# Designing a minibinder against an RxLR effector protein

A tyrosine on a helix of the target, an RxLR effector protein, sits at the center of this binding site. Its ring offers a flat surface for packing, and its hydroxyl can form hydrogen bonds. Every structure here is computed, and every binding outcome is inferred from those models rather than measured.

Target sequence: MFNIPKDQLKAAQDIIRHDPSLIWYTKSYDSLDIRSVVEAVLNFGTWKQTQHLIKILGMDKVAQLFAWHNTQSRSNLHKLARNYYSHYFARYAPNYTHT

Starting minibinder, 94 residues: DDDSEILVLPVTQDGKTVTIEVSKDGKGLSKPFKGPVVVLLDGVDKKEVKKQVKEFNKKLKKKGIDVEVIYDEEENELLILSPEPGFSVKEELN

Predicted complex (target, then binder):
């Protein structure tokens, strides 16, 4: 479902590598799934890290990954992140609501 | 200034205010309370916040500033929707 080019995945993983506190429970950064990277950045990232992630993956892709997390009953997205990014992507990702 | 707008909210009856400045090209002057995009409000008149946010968003649209502020009444927070860092938040006693 989330077919992420290898270079984009690596760049996204590097956000965690440069700030390991975002995913404190592992040092296996090259094994991080993109869904985990997005979850961590949306939960704990600074605004600059979040905008960097969006630049790497594109607004629509991050919105799709957020929507996936937001619909999972066991997702670890925090209430604040769910609330904020629901409004954010409704405004800036007009295409994420299709398919 | 034609490329910026300022939202001022009284926080308490002791004269403390929260000031949000938004600009097209400005660098955020964000302060460290929880990132520049969510502003926690304490001791505010919710009816006045709703009014001020509505008017602020009208001014932003009129100036073509691609920012929207949402007052989340349940959490008593301002949510600042911006595609890039281009705003600052200050908290001042007056």
């Amino acid at each position: 479902m989330f077919n992420i080019p290898k270079d984009q995945l690596k760049a996204a993983q590097d956000i965690i590598r440069h700030d390991p506190s975002l995913i404190w429970y592992t040092k296996s950064y090259d094994s991080l799934d993109i869904r985990s990277v997005v979850e961590a950045v949306l939960n704990f990232g600074t605004w600059k890290q979040t905008q960097h992630l969006i630049k790497i993956l594109g607004m629509d892709k991050v919105a799709q990954l957020f929507a996936w997390h937001n619909t999972q009953s066991r997702s670890n997205l925090h209430k604040l992140a769910r609330n904020y990014y629901s409004h954010y992507f409704a405004r800036y990702a007009p295409n994420y609501t299709h398919t | 200034d034609d490329d910026s707008e300022i939202l001022v909210l009284p926080v308490t009856q002791d004269g403390k205010t929260v000031t949000i400045e938004v600009s097209k090209d400005g660098k955020g002057l964000s302060k460290p309370f929880k990132g520049p995009v969510v502003v926690l409000l304490d001791g505010v008149d919710k009816k006045e916040v709703k009014k001020q946010v509505k008017e602020f968003n009208k001014k932003l649209k009129k100036k073509g500033i691609d920012v929207e502020v949402i007052y989340d009444e349940e959490e008593n927070e301002l949510l600042i929707l911006s595609p890039e860092p281009g705003f600052s938040v200050k908290e001042e006693l007056n």

That tyrosine is target Tyr84. Binder Val37, Val38, Leu79 and Leu81 gather around it, while binder Asp66 and Glu68 form salt bridges with target Arg91. All substitutions are in the binder, and each mutant is built on and compared with the baseline, the best design so far.

## The strands facing target Tyr84 and His87

Ile80Glu + Glu84Gln changes a strand residue whose backbone hydrogen-bonds to target Tyr84 and a loop residue that grazes target Trp47 and Gln51. Predicted affinity decreases, and the model no longer places the binder reliably. Glutamate could make the same backbone bond, so its charge near aromatic rings may be the problem, though either substitution could be responsible.

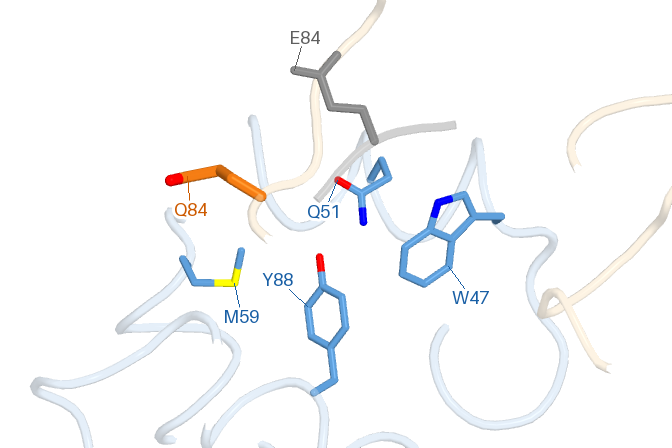
Glu84Gln, overlaid on the earlier pose, with the old side chain gray, the new one orange, and target Trp47, Gln51, Met59 and Tyr88 blue. These views use one predicted model apiece and draw its polar contacts as dashes; the discussion ignores those that don't recur across predictions.

Leu79Arg replaces a strand leucine lying against target Tyr84 and His87. The predicted loss is large, and no dependable binding arrangement emerges. Leucine probably supplies a nonpolar cover for these rings, whereas arginine brings a charge that is costly to bury.

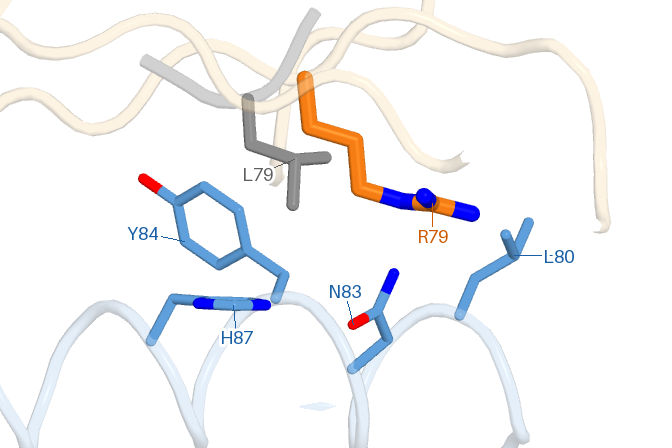
Leu79Arg beside target Leu80, Asn83, Tyr84 and His87.

Ile70Leu + Leu79Ile exchanges isomers on two strands, where binder Ile70 touches target His87 and binder Leu79 touches target Tyr84 and His87. This mutant comes out behind in the prediction, with its placement uncertain. Size and hydrophobicity hardly change, which suggests that branching matters at one or both positions.

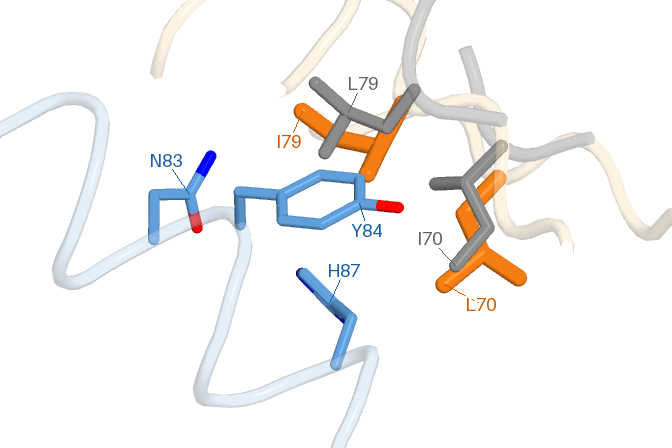
Ile70Leu + Leu79Ile with target Asn83, Tyr84 and His87.

## The loop beside target Trp47 and the neighboring strands

Val37Leu + Glu77Ser lengthens a loop residue resting on target Trp47 and Tyr84 and shortens a strand residue with no lasting target contact. Predicted binding is stronger, and both substitutions enter the baseline. Binder Leu37 meets the same rings, while Ser77 still has no steady partner. Leucine may fill the space better, but its effect cannot be separated from the removal of the charge.

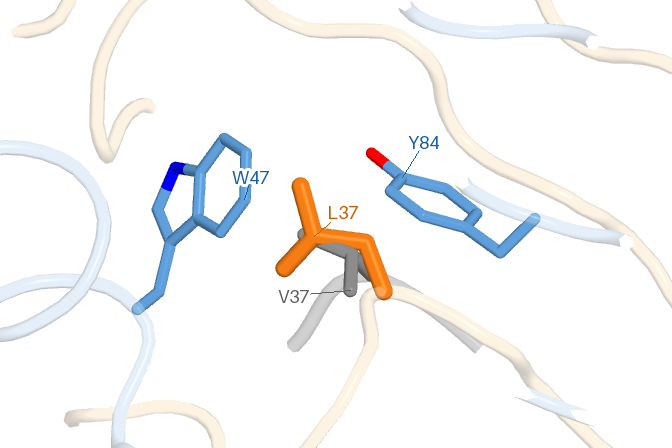
Val37Leu with target Trp47 and Tyr84.

Asp72Lys + Ile80Lys puts positive charges on two strands. The aspartate hydrogen-bonds to target Asn83, and the isoleucine backbone to target Tyr84. The mutant is far inferior by the score and has no trustworthy docked position. Losing the aspartate's bond may contribute, as may placing a charge at binder position 80, a feature shared with the earlier glutamate mutant.

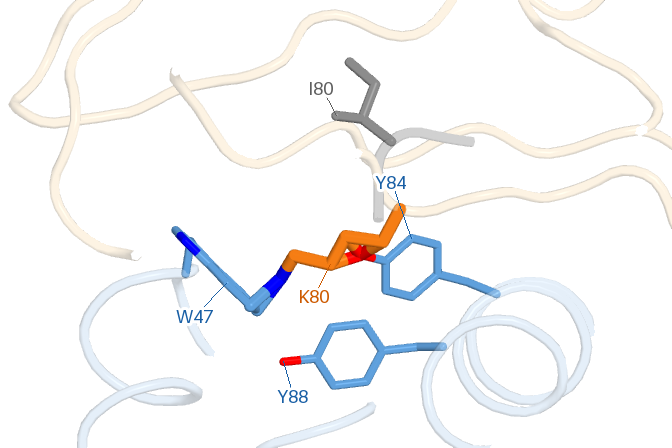
Ile80Lys among target Trp47, Tyr84 and Tyr88.

Val67His + Ile70Tyr alters a loop valine that brushes target Arg91 and Tyr92, along with the isoleucine against target His87. Predicted affinity is essentially unchanged, so the baseline stays. Both new residues keep the old contacts. Elsewhere, binder Phe87 replaces Pro85 against target Trp47, and binder Glu75 loses its salt bridge to target Lys79. This edge seems to accommodate rings without rewarding them.

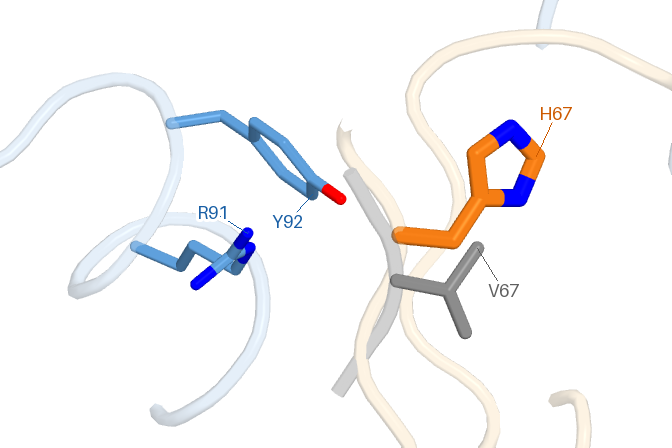
Val67His near target Arg91 and Tyr92.

Leu37Pro changes only the loop residue that lies on target Trp47 and Tyr84. The result is a large predicted gain, and proline joins the baseline. It touches the same rings, but its neighbors gain partners: binder Gly35 forms backbone-to-backbone hydrogen bonds with target Phe44 and Gly45, and binder Pro36 reaches target Ala81. The salt bridge from binder Glu75 disappears, as does the contact of binder Pro85 with target Trp47.

Proline's ring restricts backbone rotation. Consecutive prolines probably hold this loop in a shape that suits the target, which valine and leucine would do less well despite touching the same residues.

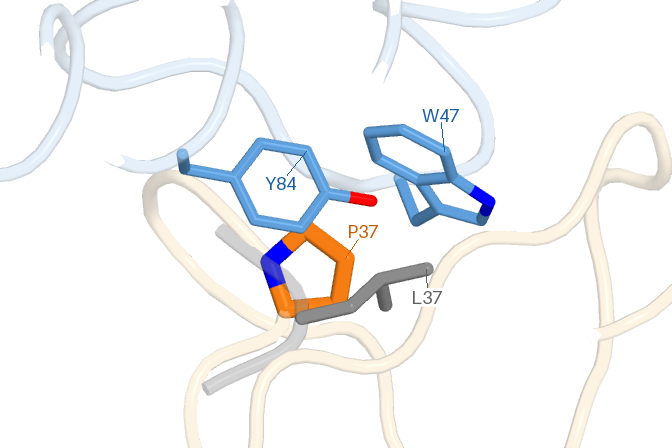
Leu37Pro with target Trp47 and Tyr84.

## The loops around target Gly45, Thr46 and Gln51, and the periphery

Val22Ala + Gly86Asn changes a strand residue and a loop residue, neither in steady contact with the target. The mutant comes out ahead in the prediction and becomes the baseline. Neither new residue gains a stable contact, but binder Lys34 now leans on target Thr46, and the backbone of binder Glu84 bonds to target Gln51. Binder Gly35 loses its bond to target Phe44, and binder Asp66 releases target Arg91 and Tyr92. The effect is presumably indirect and cannot be assigned to either substitution.

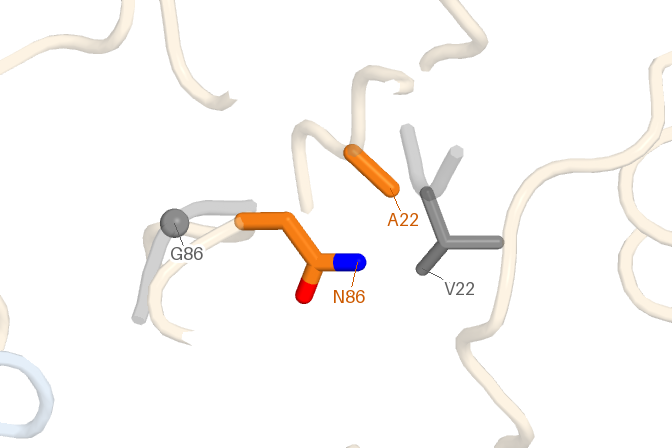
Val22Ala + Gly86Asn, with no target residue near enough to draw.

Lys34Ile + Ser82Lys replaces the lysine on target Thr46 and a loop serine whose backbone bonds to target Gln51 and Tyr88. Predicted affinity decreases sharply. Binder Ile34 only skims target Phe44, while binder Lys82 lies against target Trp47 and makes its backbone bond to target Tyr92. Binder Pro32, Glu84 and Phe87 lose contacts with target Thr46, Gln51 and Trp47, respectively. A longer side chain at position 82 may displace its loop, although the change at 34 could also matter.

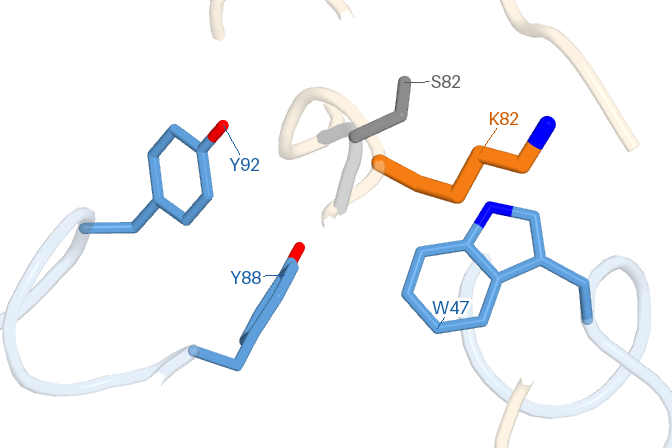
Ser82Lys with target Trp47, Tyr88 and Tyr92.

Phe33Lys + Pro36Gly acts within one loop. The phenylalanine lightly touches target Gly45, Thr46 and Trp47, and the proline nestles among target Leu80, Ala81, Tyr84 and Tyr85. Predicted binding is much weaker. Binder Lys33 has no steady partner, and binder Gly36 merely grazes target Gly45 and Trp47. The loop also loses its packing on target Thr46 and its bond to target Gly45. Glycine plausibly removes both filling and stiffness, though it is not tested alone.

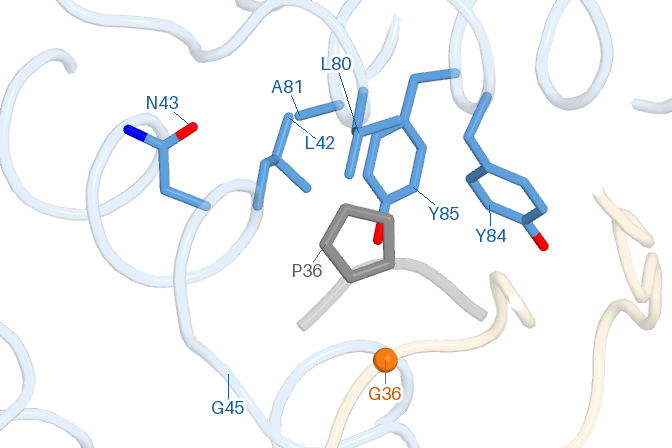
Pro36Gly among target Leu42, Asn43, Gly45, Leu80, Ala81, Tyr84 and Tyr85.

Pro37Val + Pro85Val exchanges two loop prolines, the first on target Trp47 and Tyr84 and the second on target Gln51. This mutant falls far behind in the prediction. Binder Val37 keeps the same partners, and binder Val85 meets target Trp47 and Lys48. Contacts with target His87 and Arg91 are added, but the loop carrying position 37 loses contacts with target Gly45, Thr46 and Leu80. This fits the idea that binder Pro37 organizes its loop, without excluding a cost at position 85.

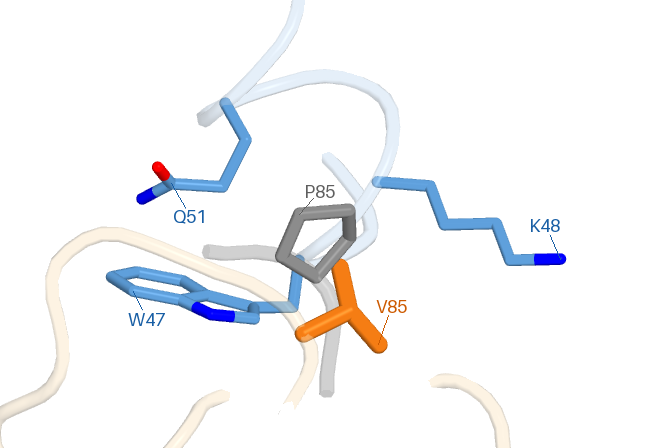
Pro85Val beside target Trp47, Lys48 and Gln51.

Gly28Leu adds a side chain at a loop position with no persistent target contact. The mutant is inferior by the score. Leucine finds no steady partner either, so the contacts do not explain the result; the loop may need a backbone conformation that glycine adopts more easily.

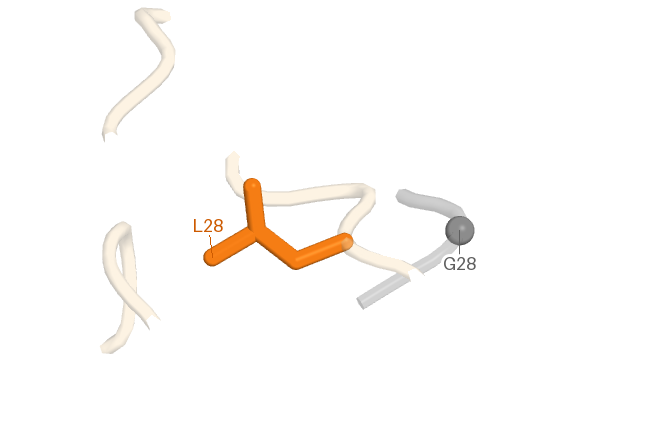
Gly28Leu, with no target residue close enough to appear.

## The aromatic surface around target Tyr88 and its flanking loops

Leu81Phe + Pro85Ala enlarges a strand residue set against target Tyr84, Tyr88 and Tyr92 and trims the proline on target Gln51. The prediction is about level, and the baseline is retained. Binder Phe81 contacts target Tyr84, His87, Tyr88 and Arg91, while binder Ala85 stays on target Gln51. The backbone of binder Ser82 trades target Gln51 for Tyr92, and binder Asp72 and Leu79 lose target Asn83 and His87, respectively. The gains and losses appear to cancel.

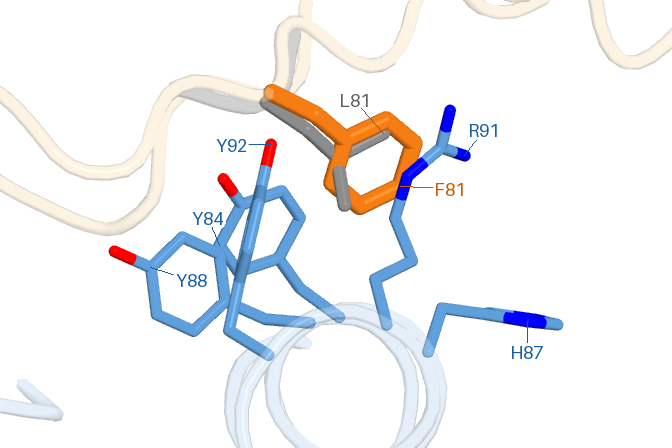
Leu81Phe with target Tyr84, His87, Tyr88, Arg91 and Tyr92.

Leu81Asn puts a polar amide in place of the same leucine among the target tyrosines. Predicted affinity decreases. Binder Asn81 hydrogen-bonds to target Tyr84 and keeps touching Tyr88, but no longer Tyr92. Bonds to target Ser21 and Phe44 appear elsewhere, while binder Pro36 and Asp72 lose target Leu80 and Asn83, respectively. Since phenylalanine is tolerated in the previous mutant, nonpolar coverage here is probably worth more than an added hydrogen bond.

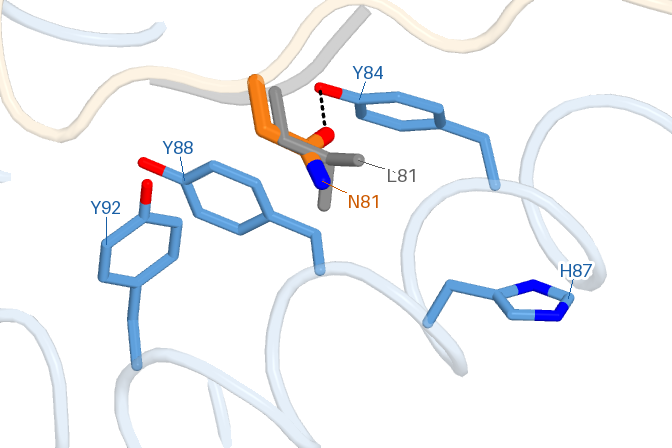
Leu81Asn with target Tyr84, His87, Tyr88 and Tyr92.

Lys34Glu + Ser82Val reverses the charge resting on target Thr46 and replaces the serine whose backbone bonds to target Gln51 and Tyr88. The outcome is a predicted loss. Binder Glu34 only brushes the target from Phe44 to Trp47. Binder Val82 keeps the bond to target Tyr88 and meets Trp47. Contacts form with target Arg91 and Tyr92, but others with target Gly45, Thr46 and Ala81 disappear. Both mutants at this pair of positions loosen packing on target Thr46, a possible shared cause.

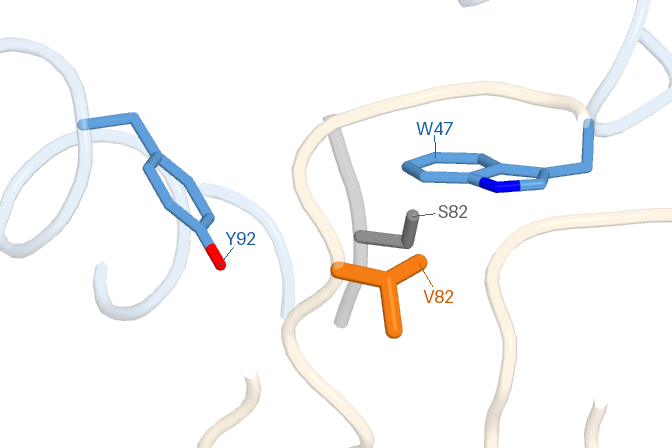
Ser82Val near target Trp47 and Tyr92.

Gly35Tyr + Pro36His replaces the glycine bonded to the backbone of target Gly45 and the proline seated among target Leu80, Ala81, Tyr84 and Tyr85. Predicted binding is far weaker, and the binder shifts on the target. Binder Tyr35 lands on target Tyr84, binder His36 has no stable contact, and binder Pro37 leaves target Trp47 and Tyr84. Binder Asp66 regains target Arg91 and Tyr92. The bulky rings probably cannot fit where the loop approaches so closely.

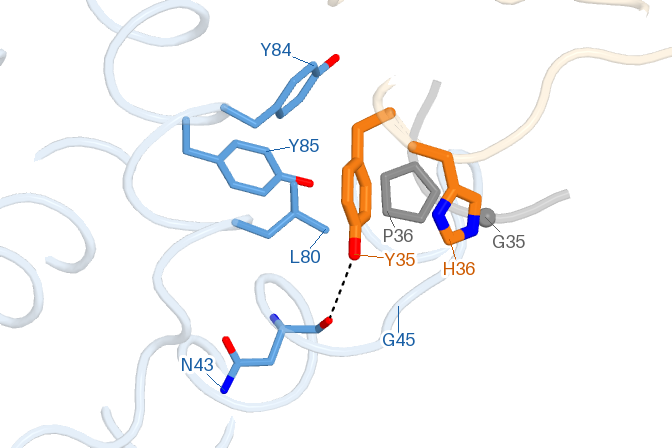
Gly35Tyr + Pro36His, with the old binder overlaid on the new pose, near target Asn43, Gly45, Leu80, Tyr84 and Tyr85.

## The whole interface

The best design carries Val22Ala + Val37Pro + Glu77Ser + Gly86Asn, and its predicted binding is far stronger than that of the starting design.

Final sequence: DDDSEILVLPVTQDGKTVTIEASKDGKGLSKPFKGPPVVLLDGVDKKEVKKQVKEFNKKLKKKGIDVEVIYDEEENSLLILSPEPNFSVKEELN

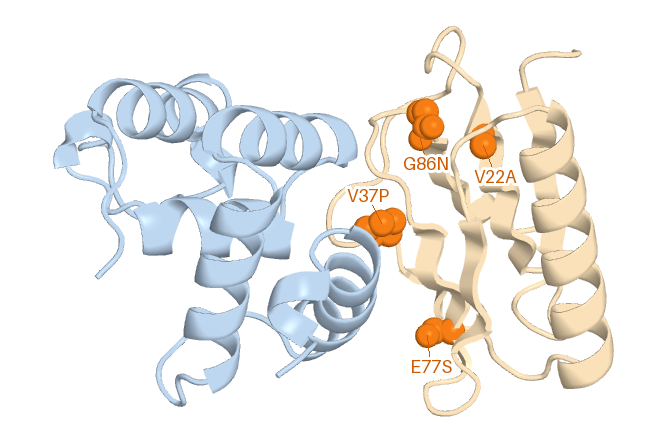
The final complex, with the target pale blue, the binder pale orange, and side chains that differ from the start as orange spheres.

The predictions favor a compact, stiff binder loop of Gly35, Pro36 and Pro37. Glycine bonds to the backbone of target Gly45, the first proline fits among target Leu80, Ala81, Tyr84 and Tyr85, and the second covers target Trp47 and Tyr84. On the binder's strands, they favor nonpolar side chains against the target's aromatic helix: leucine at 79 and leucine, or perhaps phenylalanine, at 81. Binder Val38 and the Glu68 salt bridge persist but are untested. Keeping binder Lys34, Asp72, Ile80 and Ser82 is supported only by paired substitutions.

The models disfavor charge at binder position 79 and probably 80, a small polar residue at 81, leucine in place of Gly28, and mutants that loosen or crowd the proline loop. Extra contacts with target Arg91 and Tyr92 do not rescue predicted affinity in the mutants where that loop loses its hold.